Interviewer: A histidine, the first of an adjacent pair on a helix, marks this site on a C40 family peptidase from Limnobacter. The binder is a nanobody.

The target sequence, possibly a single domain: MTYWAIQYLNKPWVSGGVGPDAFDCWGFVRYIKRHHEGVELPVIAVDGNDPRAVLKAFRQHPELQRYEVLEKNPQPGDVVLMKHSKHPTHCGVWIDADGGGVLHCAQGSGVVFQTLHSLKATGWAGVLFYRLKPEFQKA

The starting binder: EVKLVESGGGLVQPGGSLRLSCAASGSTSGLIIMGWYRQTPGKQRDLVADILSSGVPGYGDSVKGRFTISRDNTKNTVYLQMNSLKPEDTAVYYCYGRKRNRLPYWGQGTQVTVSS

This is the structural model for those sequences.
């Protein structure tokens, strides 16, 4: 488990939460990418902060051209989109804790860490990894 | 090791202005974000403002439109221009900085008091 991630565990979920005290799923991902990686992911304003609509808008955003999309071999910092069926409805950040997993903020649980095995066991049928292309990475 | 030193705090009347500075020294390479939190006695620290090394700022809701953060990467210094100050802005203001996947570095704090 990476030491820095512990500070976020159990922070509560609230709709539209952008941190630092409470988050929703996209607000948490944006917060982590900004504060730990210096990457500004887009603010997405959609009806009711519906995660499905937010993630659809992210996947259509012009900044996505800076990202590659992968189904395997995640790396720390990857934005992880998670789905029960066809469309992503949840998101997190891949971290290199305990062999790797997703740090994410879920309704009802708050910020938690889950391995891919645990995500599958809780009903997440698929994941996609969004990684900033090397030419856009900064030190 | 990074050392953060704040300056510019003090006593000011409501409606007044202050400019805070925070200089980083030591191994400052890799400070991807710098900024300010504030704390009143008995309460948690609240984000005031932060700024990425790329220059992208972020603000807490209570200070948007009144405070402006800026950063000079050549001096490893972050500035907070605080306008239209209110009594509720009274707090100890802590500079912070963070490298990738590290705990933040904190300054010792500077008192800002807004009082008639």
């Amino acid at each position: 488990m990476t030491y820095w991630a512990i500070q976020y565990l159990n922070k509560p979920w609230v709709s539209g939460g952008v941190g630092p005290d409470a988050f929703d799923c996209w607000g948490f991902v944006r917060y982590i990418k900004r504060h730990h990686e210096g990457v500004e992911l887009p603010v997405i304003a959609v009806d009711g902060n519906d995660p499905r609509a937010v993630l659809k808008a992210f996947r259509q955003h012009p900044e996505l051209q800076r990202y590659e999309v992968l189904e395997k071999n995640p790396q720390p910092g990857d934005v992880v989109l998670m789905k029960h069926s066809k469309h992503p409805t949840h998101c997190g950040v891949w971290i290199d804790a305990d062999g790797g997993g997703v740090l994410h903020c879920a309704q009802g649980s708050g910020v938690v860490f889950q391995t891919l095995h645990s995500l599958k066991a809780t009903g997440w049928a698929g994941v996609l990894f969004y990684r900033l292309k090397p030419e856009f990475q900064k030190a | 090791e990074v050392k953060l030193v704040e300056s510019g705090g003090g006593l000011v009347q409501p409606g007044g202005s202050l400019r805070l500075s925070c200089a980083a020294s030591g191994s400052t390479s890799g400070l991807i974000i710098m900024g300010w939190y504030r704390q009143t006695p008995g309460k948690q620290r609240d984000l005031v403002a932060d700024i990425l090394s790329s220059g992208v700022p972020g603000y807490g809701d209570s200070v948007k439109g009144r405070f402006t953060i800026s950063r000079d990467n050549t001096k490893n210094t972050v500035y907070l221009q605080m306008n239209s100050l209110k009594p509720e802005d009274t707090a100890v203001y802590y500079c912070y900085g963070r490298k990738r996947n590290r705990l933040p570095y904190w300054g010792q704090g500077t008192q800002v008091t807004v009082s008639s």

How should we read the results?

Designer: Every structure and binding effect here is computed, not measured. Numbering runs sequentially along each chain, without an antibody scheme. Changes are always in the binder, and the residues they touch are the target's.

Interviewer: In CDR1, Ile33 rests against Arg34 and that histidine, His35. Should p.Ile33Tyr bind worse than the starting design?

Designer: Yes, far worse, with no reliable pose predicted. The ring may not fit among these particular neighbours.

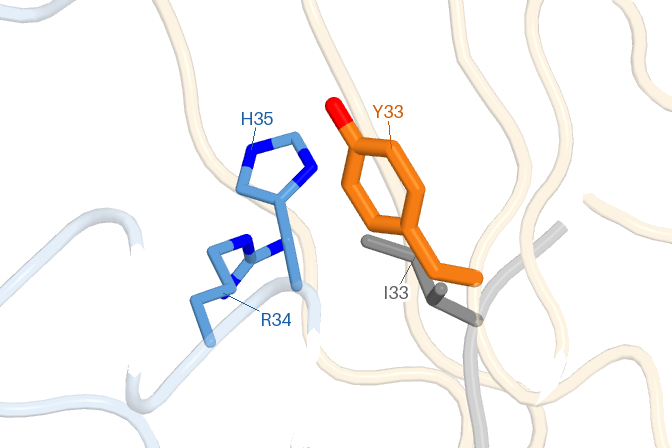
The change p.Ile33Tyr by target Arg34 and His35, with the old side chain gray, the new orange and the target blue. Only one of the repeated predictions is pictured each time, with dashes for its possible hydrogen bonds; only those that persist from model to model count as bonds in the text.

Interviewer: How would you describe the impact of p.Ile33Val at the same spot?

Designer: Negative, most likely. Valine keeps His35 but loses Arg34, probably for lack of reach.

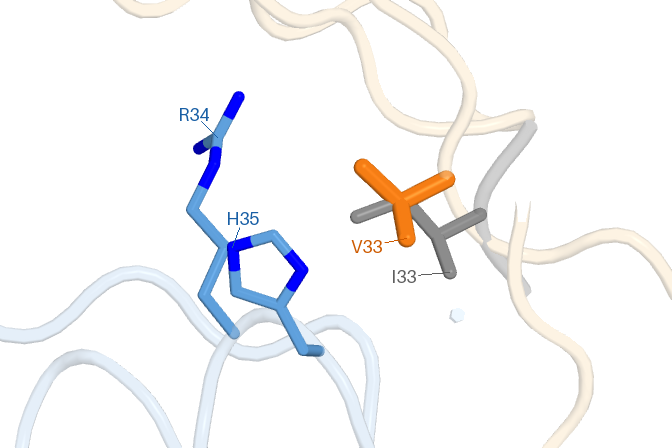
The change p.Ile33Val by target Arg34 and His35.

Interviewer: Gly58 in CDR2 grazes Arg34; in CDR3, Tyr96 grazes His35, and Arg102 brushes Trp4 and His36. Are p.Gly58Ala, p.Tyr96Ile and p.Arg102Ser together bad news?

Designer: No, good news: predicted binding rises, and this mutant becomes the current lead. The new side chains hardly engage the target, but binder Asn101 gains a backbone-to-backbone hydrogen bond with His36. The loop may settle better, though no single change can be credited.

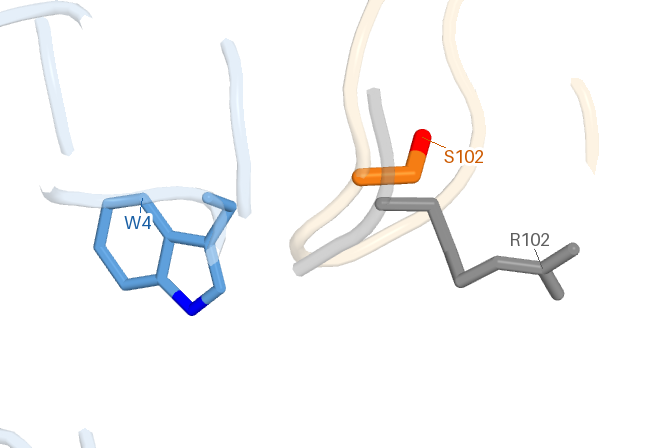
The change p.Arg102Ser by target Trp4.

Interviewer: Besides that bond, Asn101 leans on Trp4. Ile32 lies against His36 and Glu37, and Pro104 skims Gln7. Should p.Ile32Tyr, p.Asn101Leu and p.Pro104Lys bind worse than the current lead?

Designer: Yes, much worse in the prediction. No dependable pose emerges, so contacts cannot identify the cause.

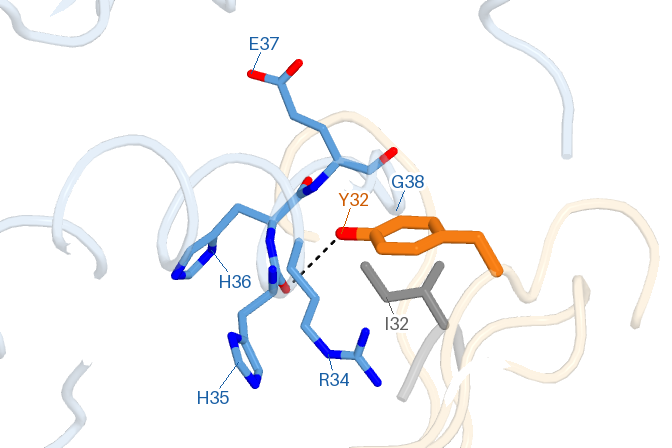
The change p.Ile32Tyr by target His36 and Glu37.

Interviewer: Asp50 in CDR2 forms a salt bridge with Arg34. What is the impact of p.Asp50Ile, with p.Asn101Val and p.Pro104Glu at those same CDR3 positions?

Designer: Strongly negative, most likely, with no convincing pose. Losing the charge pair is one plausible cause.

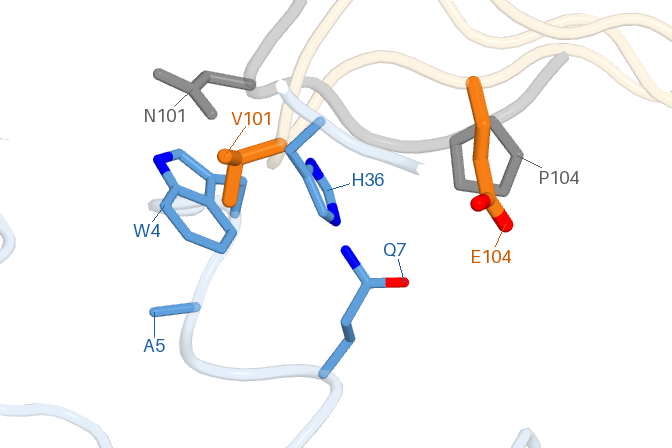
The changes p.Asn101Val and p.Pro104Glu, laid onto the earlier pose by target Trp4, Gln7 and His36.

Interviewer: Val56 touches Glu40 and bonds through its backbone to Arg34. Arg100 lies along Glu37, bonding to its backbone, and Asn101 still meets Trp4 and His36. Do p.Val56Thr, p.Arg100Asn and p.Asn101Arg hurt?

Designer: Yes, predicted binding suffers. Arg101 reaches Pro76 and forms a salt bridge with Glu37, but Thr56 loses Glu40 and Asn100 makes only glancing contact. Those losses may outweigh the gain.

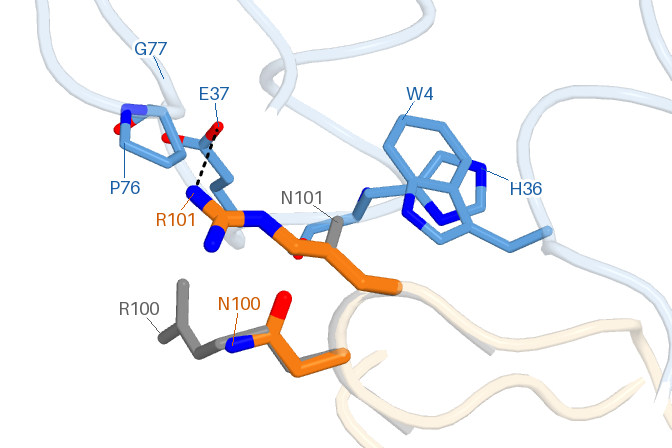
The changes p.Asn101Arg and p.Arg100Asn by target Trp4, Glu37 and Pro76.

Interviewer: Should p.Asp50Phe alone, replacing Arg34's partner, bind worse than the current lead?

Designer: Yes, far worse, and the prediction settles on no pose. Both hydrophobic replacements fare badly, suggesting that Arg34 needs its carboxylate partner.

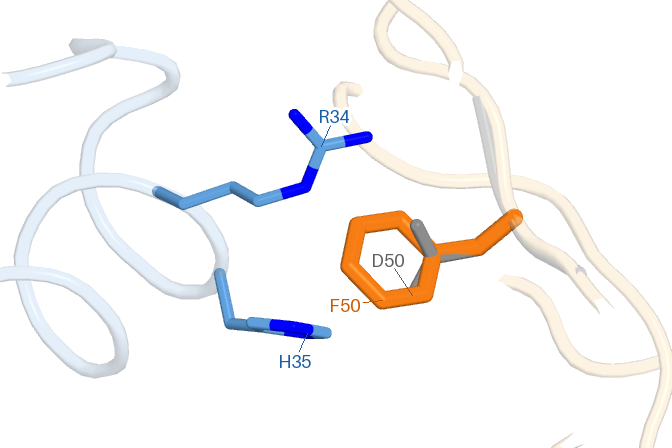
The change p.Asp50Phe, laid onto the earlier pose by target Arg34 and His35.

Interviewer: Leu52 in CDR2 covers Arg34 and Gly38, Pro57 brushes Arg34, and Ile32 meets His36 and Glu37. How would you rate p.Ile32Phe, p.Leu52Ile and p.Pro57Asp?

Designer: Negative, most likely. Phe32 trades His36 for Gly38, Ile52 loses Arg34, and Asp57 remains peripheral. New hydrogen bonds appear elsewhere, but apparently do not repay the disturbed packing.

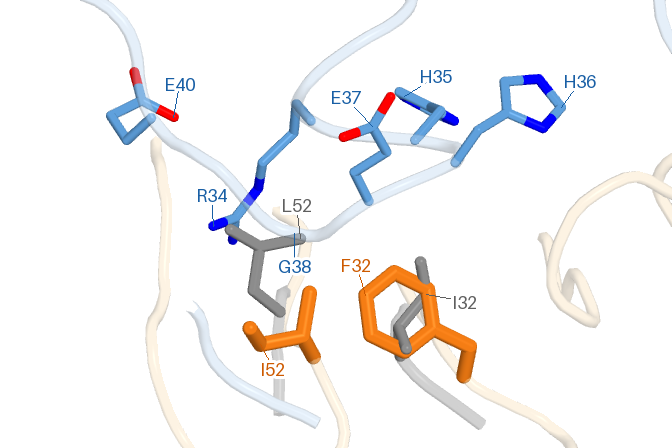
The changes p.Ile32Phe and p.Leu52Ile by target Arg34, His36, Glu37 and Gly38.

Interviewer: Ser102 lightly touches Trp4, Gln7 and His36, next to Asn101 and its backbone bond. Pro57 still skims Arg34. Are p.Pro57Thr, p.Asn101Asp and p.Ser102Phe bad news?

Designer: Yes, predicted binding falls sharply, without a credible pose. Aspartate might repel Glu37, or phenylalanine might crowd the loop.

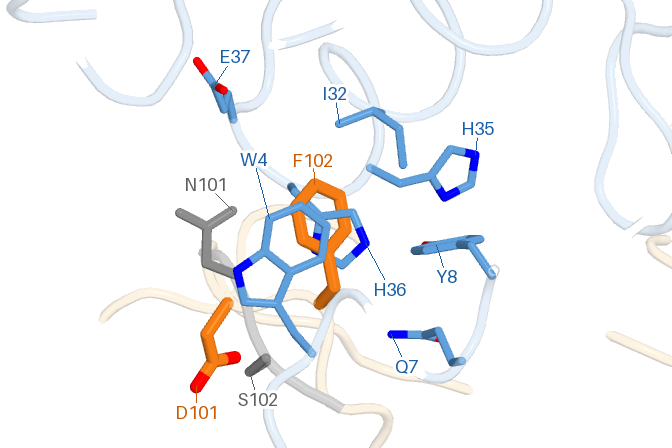
The changes p.Ser102Phe and p.Asn101Asp, laid onto the earlier pose by target Trp4, Gln7, His36 and Glu37.

Interviewer: Arg98 in CDR3 hydrogen-bonds to Gln7 and presses on His36. Should p.Arg98Tyr bind worse than the current lead?

Designer: Yes, far worse, with no trustworthy pose computed. A rigid ring may fit poorly beside the histidines.

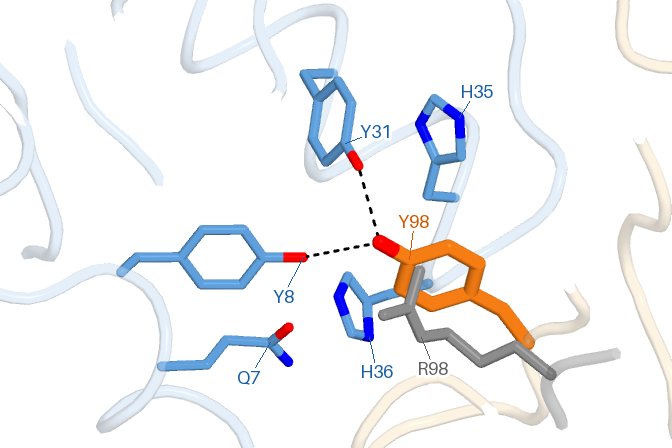
The change p.Arg98Tyr by target Gln7, His35 and His36.

Interviewer: What about the impact of p.Asn101Arg by itself, where asparagine meets Trp4 and bonds to His36?

Designer: Positive, most likely, making it the current lead. Arginine keeps both contacts, adds a salt bridge with Glu37, and touches Pro76 while bonding to its backbone. Its length and charge seem to suit that span. Binder Arg100, retained this time, also pairs with Glu37, although Arg98 loses its bond to Gln7.

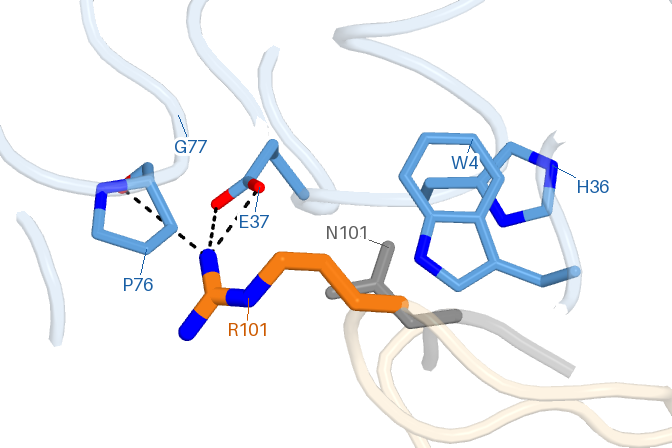
The change p.Asn101Arg by target Trp4, His36, Glu37 and Pro76.

Interviewer: Leu52 now sits against Arg34, Gly38 and Val39. Frankly, is p.Leu52Phe bad news?

Designer: Yes, predicted binding drops steeply and no firm pose remains. There may be too little room for a ring.

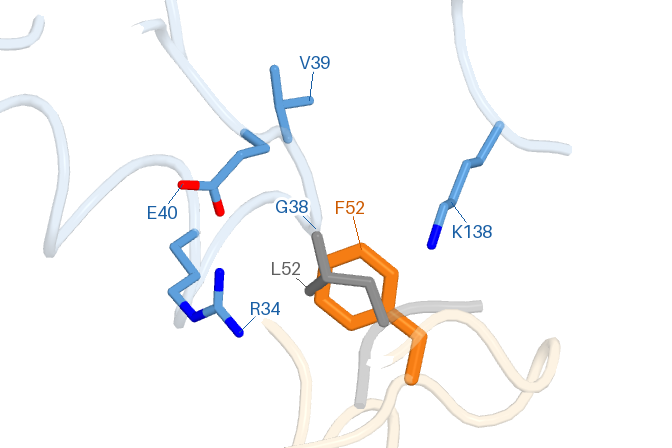
The change p.Leu52Phe by target Arg34, Gly38 and Val39.

Interviewer: Take that leucine, Arg98 against His36, and Arg101 spanning Trp4, Glu37 and Pro76. Should p.Leu52Ile, p.Arg98Asn and p.Arg101Ser bind worse than the current lead?

Designer: Yes, far worse is the expectation. The pose shifts, Ile52 loses Val39, Asn98 only skims the target, and Ser101 merely brushes Trp4. Serine is probably too short to replace arginine's network.

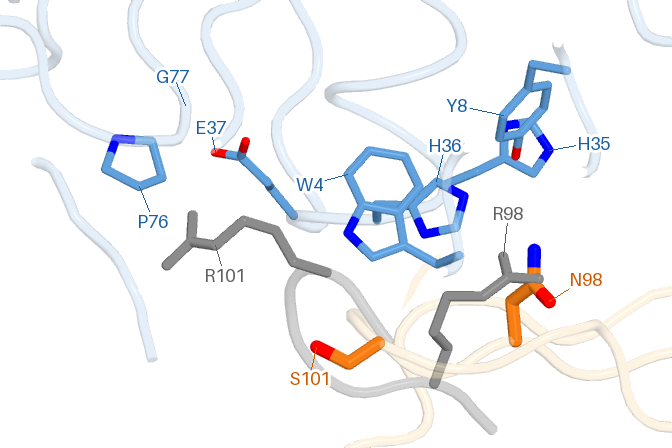
The changes p.Arg101Ser and p.Arg98Asn by target Trp4, His36, Glu37 and Pro76.

Interviewer: Beside Leu52's patch, Ser53 grazes Ala139, while Ser102 grazes Trp4 and His36. How do you rate p.Leu52Phe, p.Ser53Arg and p.Ser102Ile?

Designer: Strongly negative, most likely, and the pose is unresolved. Phe52 was damaging alone, so this says little about the other changes.

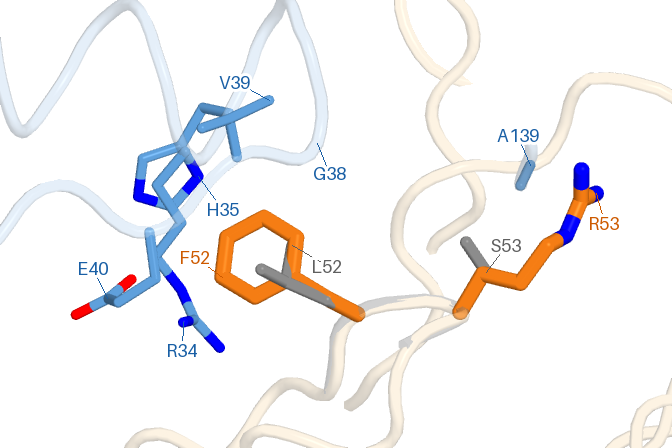
The changes p.Leu52Phe and p.Ser53Arg, laid onto the earlier pose by target Arg34, Gly38 and Ala139.

Interviewer: Arg100 and Arg101 both pair with Glu37, and Val56 contacts Arg34 and Glu40. Do p.Val56Asp, p.Arg100Gln and p.Arg101Lys hurt?

Designer: Yes, predicted binding suffers badly. Both salt bridges vanish, and Asp56 loses Glu40, perhaps through repulsion. Lys101 keeps Trp4 and His36 but misses Pro76, hinting that positive charge alone is insufficient.

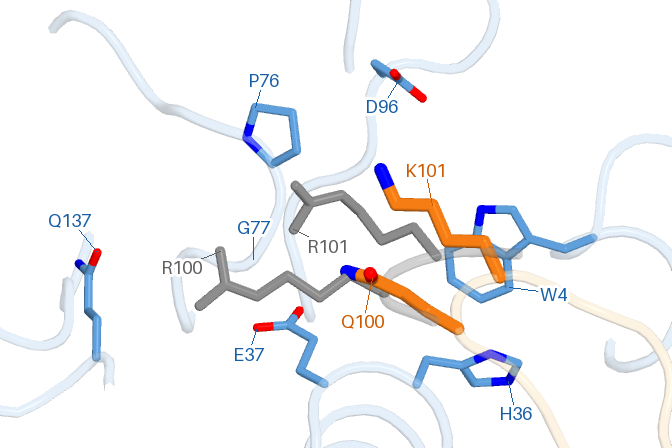
The changes p.Arg101Lys and p.Arg100Gln by target Trp4, His36, Glu37 and Pro76.

Interviewer: Consider those two arginines again, plus Arg98 on His36. Should p.Arg98Lys, p.Arg100Leu and p.Arg101Tyr bind worse than the current lead?

Designer: Yes, far worse by prediction. Lys98 bonds to His35, Leu100 rests on Glu37, and Tyr101 bonds to His36, Glu37 and Gly77. Yet Glu37 loses both salt bridges, which neutral contacts may not replace.

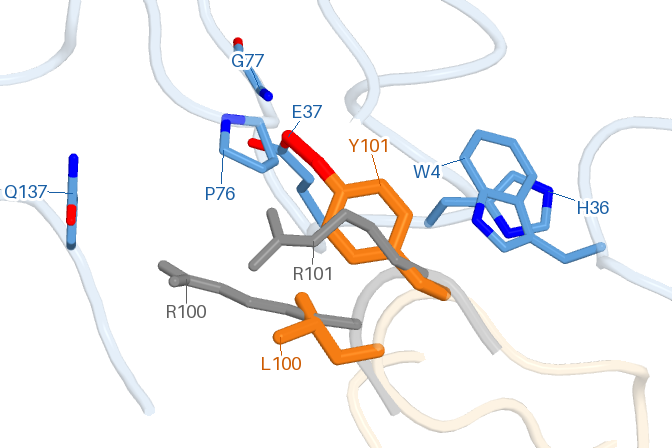
The changes p.Arg101Tyr and p.Arg100Leu by target Trp4, His36, Glu37 and Gly77.

Interviewer: What is the impact of p.Arg98Asn alone, replacing the arginine against His36?

Designer: Negative, most likely. Asparagine bonds to His36 and the backbone of His35, while binder Arg101 loses its packing against Glu37. The contacts don't clearly explain the decline.

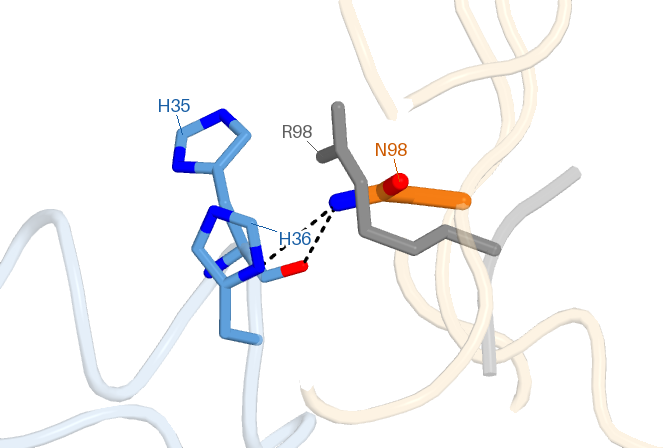
The change p.Arg98Asn by target His35 and His36.

Interviewer: In the current lead, Ile33 touches His35, Arg98 touches His36, and Pro104 has no lasting contact. Are p.Ile33Tyr, p.Arg98Asn and p.Pro104Ser bad news?

Designer: No, predicted binding rises, and this mutant takes the lead. Tyr33 lies against Arg34 and His35. It hydrogen-bonds to His35, as do Asn98 and framework Tyr37, while Ser104 bonds to Gln7 through backbone and side chain.

Tyr33 and Asn98 each lost ground alone, though Tyr33 was tried on the starting design. Perhaps the smaller residue at 98 makes room for the ring, or serine lets CDR3 adjust. No mutant separates these explanations.

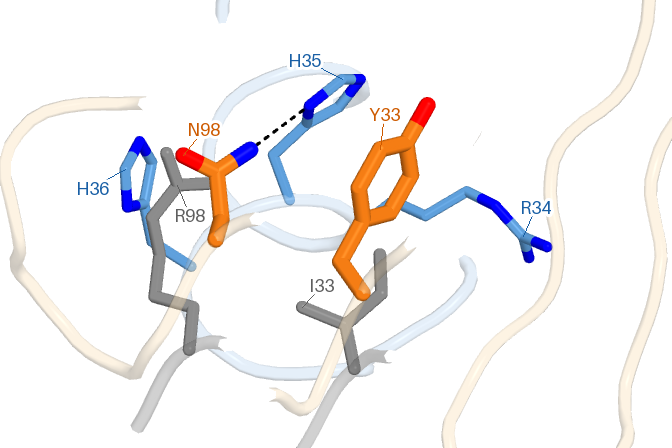
The changes p.Arg98Asn and p.Ile33Tyr by target Arg34, His35 and His36.

Interviewer: Which design is best overall?

Designer: That last mutant, with a confidently modelled interface and far better predicted binding than the start. It carries p.Ile33Tyr, p.Gly58Ala, p.Tyr96Ile, p.Arg98Asn, p.Asn101Arg, p.Arg102Ser and p.Pro104Ser.

Its sequence: EVKLVESGGGLVQPGGSLRLSCAASGSTSGLIYMGWYRQTPGKQRDLVADILSSGVPAYGDSVKGRFTISRDNTKNTVYLQMNSLKPEDTAVYYCIGNKRRSLSYWGQGTQVTVSS

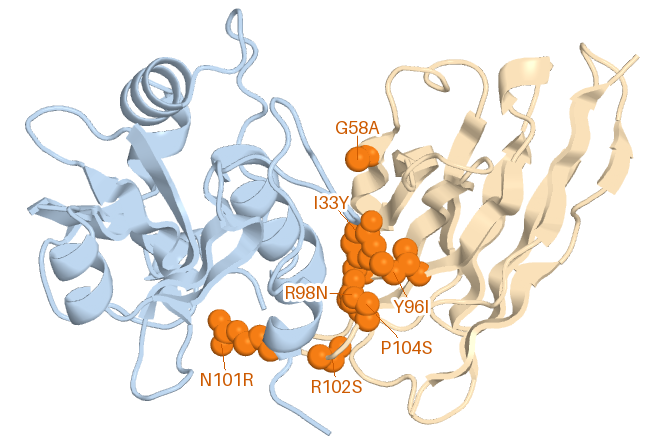
The final complex, with the target pale blue, the binder pale orange and side chains differing from the start as orange spheres.

Interviewer: So what does this target want from a binder?

Designer: The predictions favor complementing the target's helical stretch from Arg34 to Glu37. Arg34 wants the binder's Asp50 for charge and Leu52 for packing. The histidines suit hydrogen-bonding partners, here Tyr33, Tyr37 and Asn98 together, with Ile32 alongside. Glu37 favors arginines at binder positions 100 and 101, the latter also reaching target Trp4 and Pro76.

At the edges, binder Ser102 and Ser104 bond to Gln7, and framework Arg45 pairs with Asp21.

The predictions argue against hydrophobic replacements for Asp50, rings at 52 or 98, valine at 33, and giving up the arginines facing Glu37. They also favor judging neighbouring changes together, since Tyr33 and Asn98 appear in an improved design only in combination, alongside Ser104.